# Editing a nanobody against a HEPN domain-containing protein

The target was a HEPN domain-containing protein, with this sequence: MDLIKITPNKERARNILSMIALIEERIKLQNVEKMAALIISDYYEIIKELITAILLVDGYKTLSHKDLIDYVKEKYKEFSQHEISVLDNLRILRNRIAYEGFHIEKSHLSRNEYLFKSIIIKLRKILEEKGI

The starting nanobody, numbered sequentially along its chain: QVQLQESGGGLVQAGGSLRLSCAASGSISRILVMGWYRQAPGKLRELVAAIFKDLGNLYADSVKGRFTISRDNAKNTVYLQMNSLKAEDTAVYYCNALVKSGYGDKDYWGQGTQVTVSS

Backbone model:
């Protein structure tokens, strides 16, 4: 992991939460039948930004999405090996959507959405415990 | 390192079926996703199907409902069941594995197996 040590910054973490709220509103407005791939990409963005906010409060930053996931794996015992694998799979799926133009069915999203939401709830709890 | 060995290709008449196999060996515990790509002459390699460790299966629109990807974890083998084959399915089929590494993710590829669908 290539972490850059910084002064902990709760204000930047709170600003990130405001931006996450906008992404969550965008998800609600999309047609799931047509936009499943974009909704999956939005879930990944929410998760990535929540982890970024946790790093900022902990006094770190990184430029790598893989290092964000590895940070959570190493520093936060709330996440099982399965949940970390889901995060790595989602990172790869989002990259392949962006690069290869994957067509994603509504059914794929609906089968997996609960995993994304469950992880988001855990990430938000971590931030709440830190005063965010 | 991961090694991938495909098998099961061949010549089949339109409407027929084939089952491709991809046996994975080596450092397989870090495989994040396995899948099948295909490349017809003069075309770019395209995804056919993928199976994620923990996010399930994906299919290209052109094969959906006809092809099924599956995994036998005891044998570390991924299968592609190809039904209702069409002439346009003719291609070299490549097995792919994406492996999580400490230095970044790495793609591994098999040598390919030819599928030819005659009319």
């Amino acid at each position: 992991m290539d972490l850059i040590k910084i002064t902990p910054n709760k204000e930047r973490a709170r600003n990130i939460l405001s931006m996450i709220a906008l992404i969550e509103e965008r998800i609600k407005l999309q047609n799931v039948e047509k936009m499943a791939a974009l909704i999956i990409s939005d879930y990944y963005e929410i998760i990535k930004e929540l982890i970024t906010a946790i790093l900022l409060v902990d006094g770190y930053k990184t430029l790598s999405h893989k290092d964000l996931i590895d940070y959570v794996k190493e520093k936060y015992k709330e996440f099982s090996q399965h949940e970390i694998s889901v995060l790595d799979n989602l990172r790869i799926l989002r990259n392949r959507i962006a690069y290869e133009g994957f067509h994603i069915e509504k059914s794929h999203l609906s089968r997996n959405e609960y995993l994304f939401k469950s992880i988001i709830i855990k990430l938000r709890k971590i931030l709440e415990e830190k005063g965010i | 390192q991961v090694q991938l060995q495909e098998s099961g290709g061949g010549l089949v008449q339109a409407g027929g079926s084939l089952r491709l196999s991809c046996a994975a060996s080596g450092s397989i515990s870090r495989i994040l996703v396995m899948g099948w790509y295909r490349q017809a002459p003069g075309k770019l390699r395209e995804l056919v199907a993928a199976i994620f460790k923990d996010l399930g299966n994906l299919y290209a629109d052109s094969v959906k409902g006809r092809f099924t990807i599956s995994r036998d974890n005891a044998k570390n083998t991924v299968y592609l069941q190809m039904n209702s084959l069409k002439a346009e399915d003719t291609a070299v089929y490549y097995c792919n594995a994406l492996v999580k590494s400490g230095y970044g993710d790495k793609d591994y590829w098999g040598q390919g197996t030819q599928v030819t669908v005659s009319s």

All structures and outcomes here are computed predictions, and none has been checked by experiment.

## Round 1: D105Y

The edit D105Y, in the nanobody's CDR3, brought a large predicted loss. D105 had formed a salt bridge with R91 on a target helix, and with tyrosine in its place the complex could not be modelled reliably. Tyrosine is bulkier and uncharged, so it probably made a poor partner for the arginine. The starting design remained the running best.

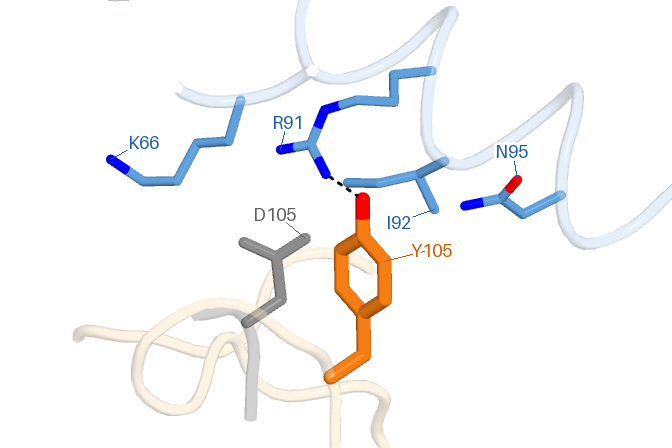
D105Y beside target K66, R91, I92 and N95, with the old side chain gray, the new one orange and the target's residues blue. Here and below, any dashes link polar atoms that lie close in one sampled model; the text goes by what most predictions agree on, which may be fewer bonds.

## Round 2: D54A

Changing D54 to alanine in CDR2 gave a predicted gain and a new running best. The aspartate had hydrogen-bonded to target H82 and S85. Alanine gave up those bonds and rested against target S85 and V86, keeping the backbone hydrogen bond to N89. Nearby, binder K53 gained a backbone bond to target N89, and binder L32 came into contact with target D88.

A carboxylate is costly to strip of water, even when it finds hydrogen-bond partners. A methyl group may have avoided that cost and let the loop settle against the helix.

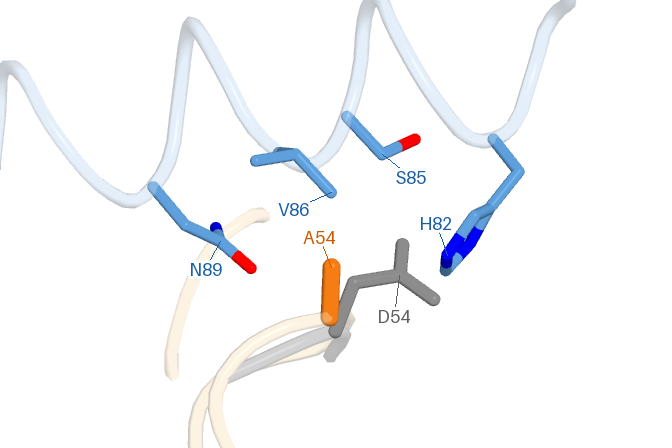
D54A with target H82, S85, V86 and N89.

## Round 3: L58I and S101T

Together, L58I in CDR2 and S101T in CDR3 produced a predicted gain, and both joined the running best. Isoleucine kept leucine's contacts with target F102, I104 and H108 and also reached L93, while threonine preserved serine's backbone bond to target K66. Elsewhere, binder L55 gained a backbone bond to target N89, and binder D61 lost a hydrogen bond to target H103.

Isoleucine branches closer to the backbone, which may have suited this largely hydrophobic patch, but the gain could not be assigned to either edit alone.

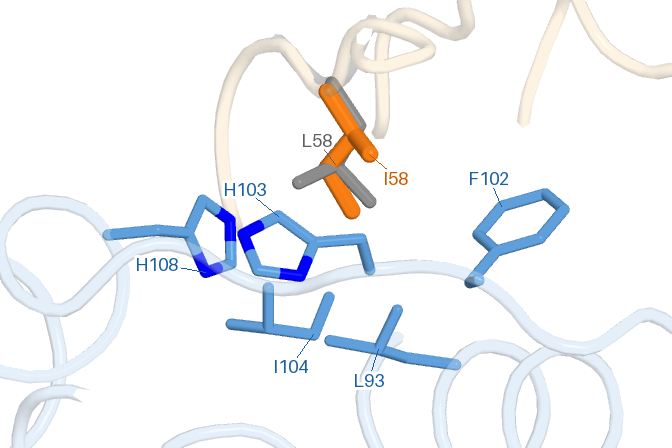
L58I with target L93, F102, H103, I104 and H108.

## Round 4: L32Y and I58L

A large predicted loss followed when L32Y in CDR1 was combined with the reversion I58L, so neither was kept. Tyrosine still touched target D88 and I92 and added a hydrogen bond to D88, but it lacked leucine's backbone bond to N89. At binder position 58, the contact with target L93 disappeared.

Leucine at 58 had been tolerated earlier, which cast suspicion on the tyrosine without proving it responsible. Its larger ring may have shifted CDR1 away from target N89.

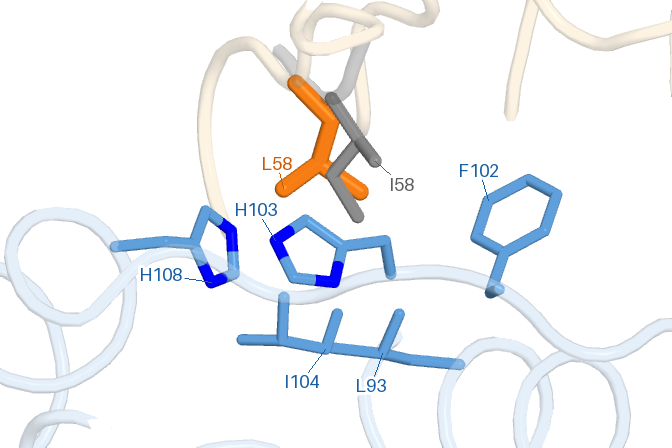
I58L with target L93, F102, H103, I104 and H108.

## Round 5: L55V

Shortening L55 to valine in CDR2 led to a predicted loss, and the running best stood. Leucine had nestled among target N89, L90, N112 and F116, with backbone bonds to N89, H108 and N112. Valine no longer reached L90 or F116 and lost the backbone bond to N89. Though still hydrophobic, it was apparently too short to fill this pocket between helices.

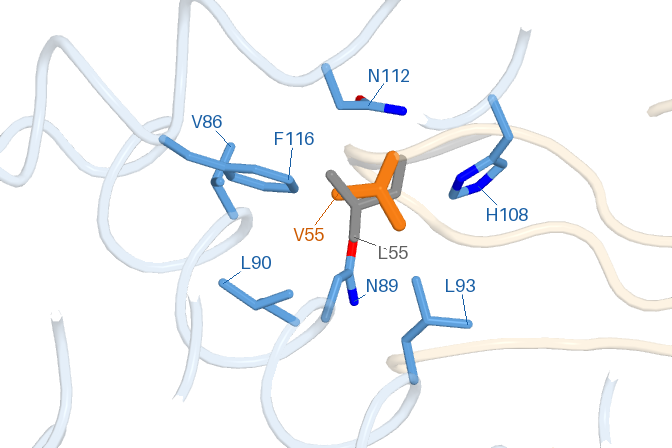
L55V with target V86, N89, L90, L93, H108, N112 and F116.

## Round 6: K100N and D105I

The CDR3 pair K100N and D105I was set aside after a large predicted loss. Binder K100 had lain against target K66 and formed salt bridges with D70 and D88, despite sitting near the like charge of R91. Binder D105 had paired with that arginine.

The edited design had no trustworthy predicted placement. Removing both charges probably undid the match between CDR3 and this charged surface, although each edit's share was unknown.

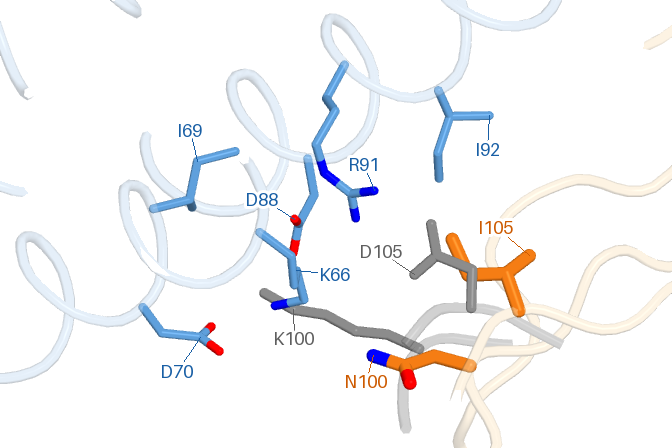
K100N and D105I with target K66, I69, D70, D88, R91 and I92.

## Round 7: F52I and L55Y

Making F52I and L55Y together in CDR2 caused a large predicted loss, and both were dropped. Binder F52 had covered target N89, I92 and L93, next to the pocket holding binder L55. No dependable arrangement emerged afterwards, so the new contacts could not be read. Isoleucine may have covered less of the helix, or tyrosine may have crowded the pocket.

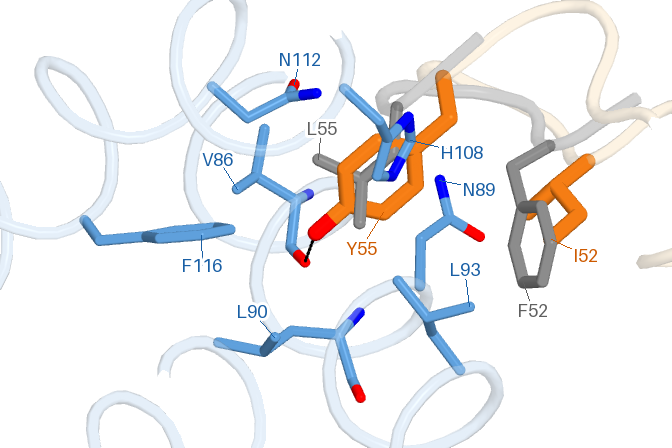
L55Y and F52I with target V86, N89, L90, L93, H108, N112 and F116.

## Round 8: G102D and D105L

With G102D and D105L in CDR3, the result was a large predicted loss that left the running best unchanged. Binder G102 had made a backbone bond to target K66, and D105 had paired with target R91. The edited complex was too uncertain to interpret. The earlier failure of D105Y alone pointed toward the missing salt bridge, which an aspartate elsewhere in the loop evidently did not make up for.

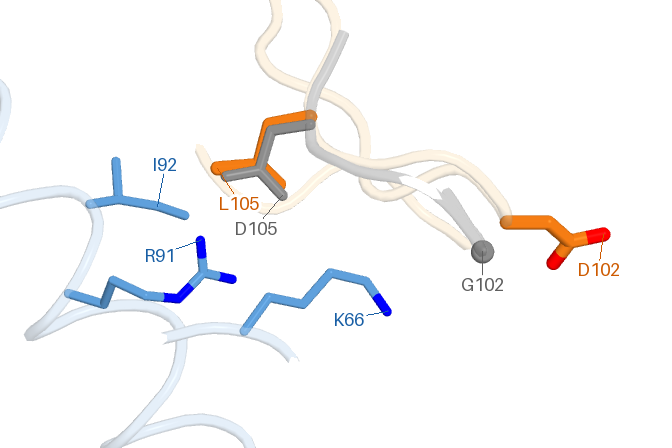
D105L and G102D with target K66, R91 and I92.

## Round 9: F52V and N96S

Combining F52V in CDR2 with N96S in CDR3 gave a large predicted loss, and neither edit stayed. Binder F52 had lain across target N89, I92 and L93, whereas binder N96 only grazed target R96. The variant could not be positioned with confidence. Losing the ring seemed the more direct explanation, but serine could also have changed how CDR3 was supported.

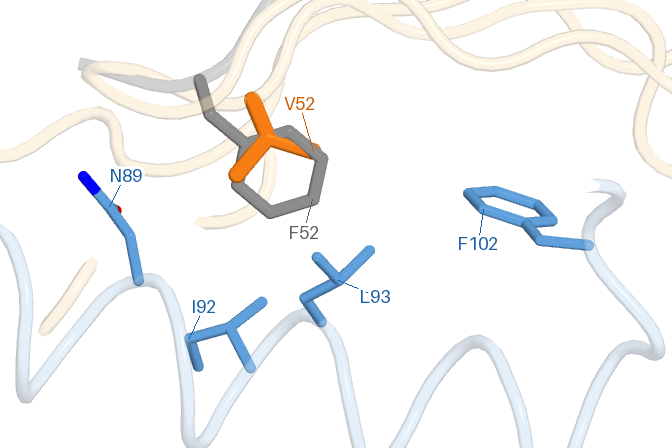
F52V with target N89, I92, L93 and F102.

## Round 10: D105K

Reversing the charge in CDR3 with D105K produced a large predicted loss, so aspartate was retained. Its salt bridge with target R91 gave way to a model with no reliable binding geometry. Lysine would be expected to repel the arginine. Together with the tyrosine, isoleucine and leucine variants, this suggested that binder position 105 needed a negative charge.

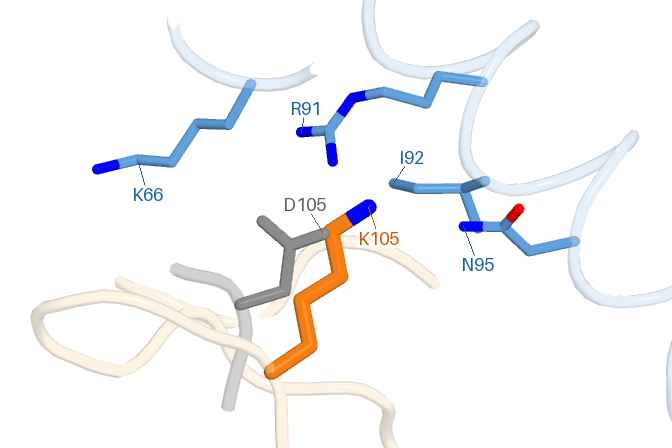
D105K with target K66, R91, I92 and N95.

## Round 11: K53S

The CDR2 edit K53S earned a predicted gain and entered the running best. Lysine had bonded to target N89 only through the backbone. Serine kept that interaction and added another hydrogen bond to the same residue. Its short hydroxyl side chain probably suited the nearby asparagine amide better than a long, flexible lysine did.

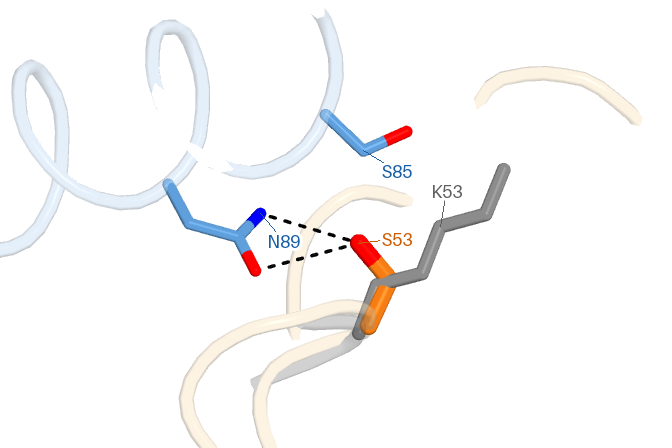
K53S with target S85 and N89.

## Round 12: L55D

Placing aspartate in CDR2 through L55D resulted in a large predicted loss, and leucine stayed. Leucine had filled the pocket lined by target L90 and F116, but the aspartate design yielded no credible model of the complex. Burying a charge beside those hydrophobic side chains would be costly, which may explain why this edit fared worse than valine.

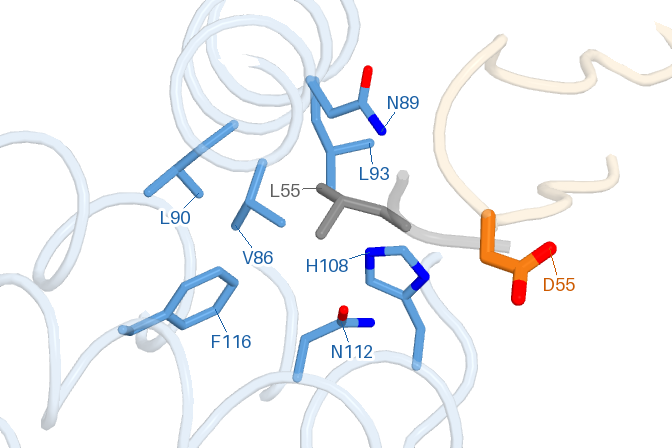
L55D with target V86, N89, L90, L93, H108, N112 and F116.

## Round 13: F52T and G102E

For F52T in CDR2 with G102E in CDR3, the outcome was a predicted loss, and the running best held. Threonine only brushed target N89, giving up the ring's contacts with I92 and L93. Glutamate, like the glycine before it, had only marginal contact with target K66. Binder V33 gained contact with target I92, while binder I58 lost touch with target H108.

Reduced coverage of the helix was a plausible cause. The contacts did not explain why this pair suffered less than those with isoleucine or valine at binder position 52.

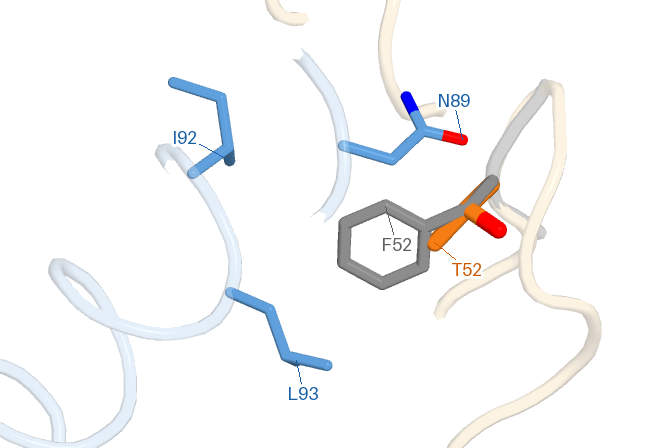
F52T with target N89, I92 and L93.

## Round 14: L55F and N96S

Pairing L55F in CDR2 with N96S in CDR3 ended in a large predicted loss, and both were discarded. Phenylalanine touched target N89, L90, L93, H108 and N112, but lost leucine's contact with F116 and its backbone bonds to N89, H108 and N112. Serine lost the faint contact that binder N96 had made with target R96.

The ring may have been too bulky to let CDR2 sit close. However, N96S had now appeared in two large predicted losses and was never tested alone, so it could have contributed.

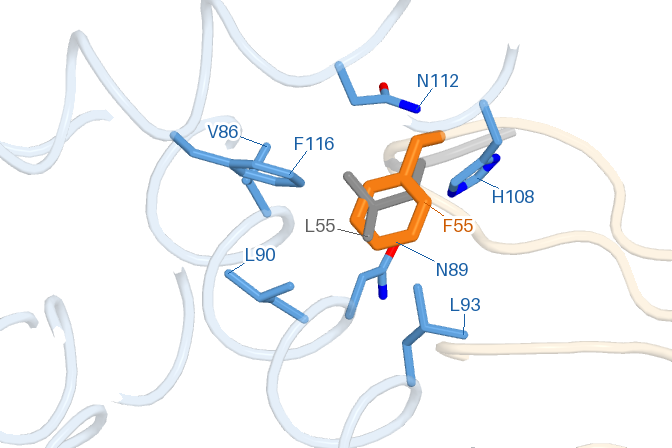
L55F with target V86, N89, L90, L93, H108, N112 and F116.

## Round 15: V99K and G102D

The CDR3 edits V99K and G102D delivered a predicted gain, and both were kept in the running best. Neither valine nor lysine at binder position 99 made lasting contact with the target. Aspartate at 102 formed a backbone bond to target K66, which glycine had only skimmed, while framework residue Y37 of the binder lost a hydrogen bond to target R96.

Aspartate may have steadied the loop near the positive lysine, but an indirect effect of V99K could not be excluded. That G102D was tolerated here also strengthened the case against D105L in round 8.

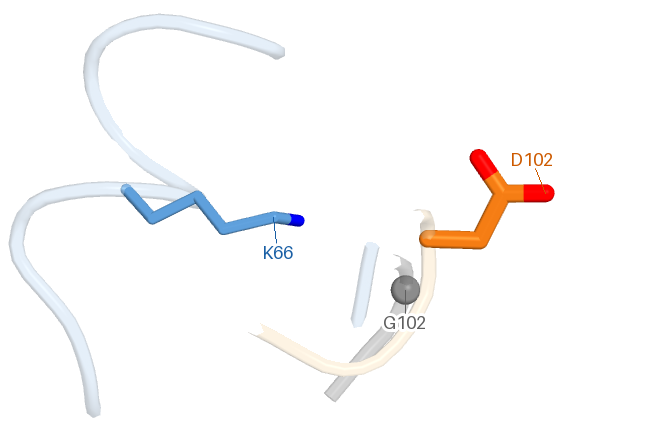
G102D with target K66.

## The final design

The best design overall carried K53S, D54A, L58I, V99K, S101T and G102D. It showed a large predicted gain over the start, with a confidently modelled interface.

Its sequence: QVQLQESGGGLVQAGGSLRLSCAASGSISRILVMGWYRQAPGKLRELVAAIFSALGNIYADSVKGRFTISRDNAKNTVYLQMNSLKAEDTAVYYCNALKKTDYGDKDYWGQGTQVTVSS

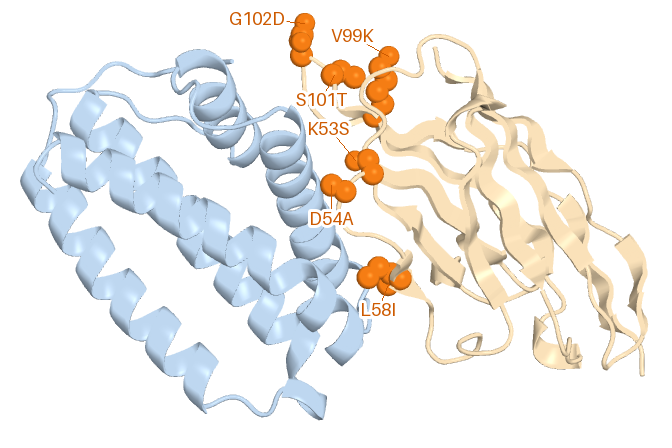
The whole final complex, with the target pale blue, the binder pale orange and the side chains that differ from the start as orange spheres.

## What this target wants from a binder

The predictions favored a close fit of CDR2 against the helix bearing target N89, which hydrogen-bonded to the backbone at binder positions 32, 53, 54 and 55. Small side chains suited this stretch: serine at 53 and alanine at 54. Binder position 55 favored leucine, reaching target L90 and F116, and designs with shorter, charged or aromatic replacements all did worse. F52 and L32 of the binder were best left covering target I92, though their replacements were only tried in pairs.

In CDR3, the predictions favored complementary charges, most clearly binder D105 opposite target R91, where hydrophobic, aromatic and positive side chains are best avoided. Binder K100, facing target D70 and D88, also appeared worth keeping. Isoleucine at 58, against target F102 and H108, and aspartate at 102, near target K66, had support only from paired edits.

The final model also placed binder D107 against target R96, and the binder's framework residues Y37, L47, D61 and K64 against target E100, F102, H103 and E105, respectively. These positions were never edited, so their preferences remained untested.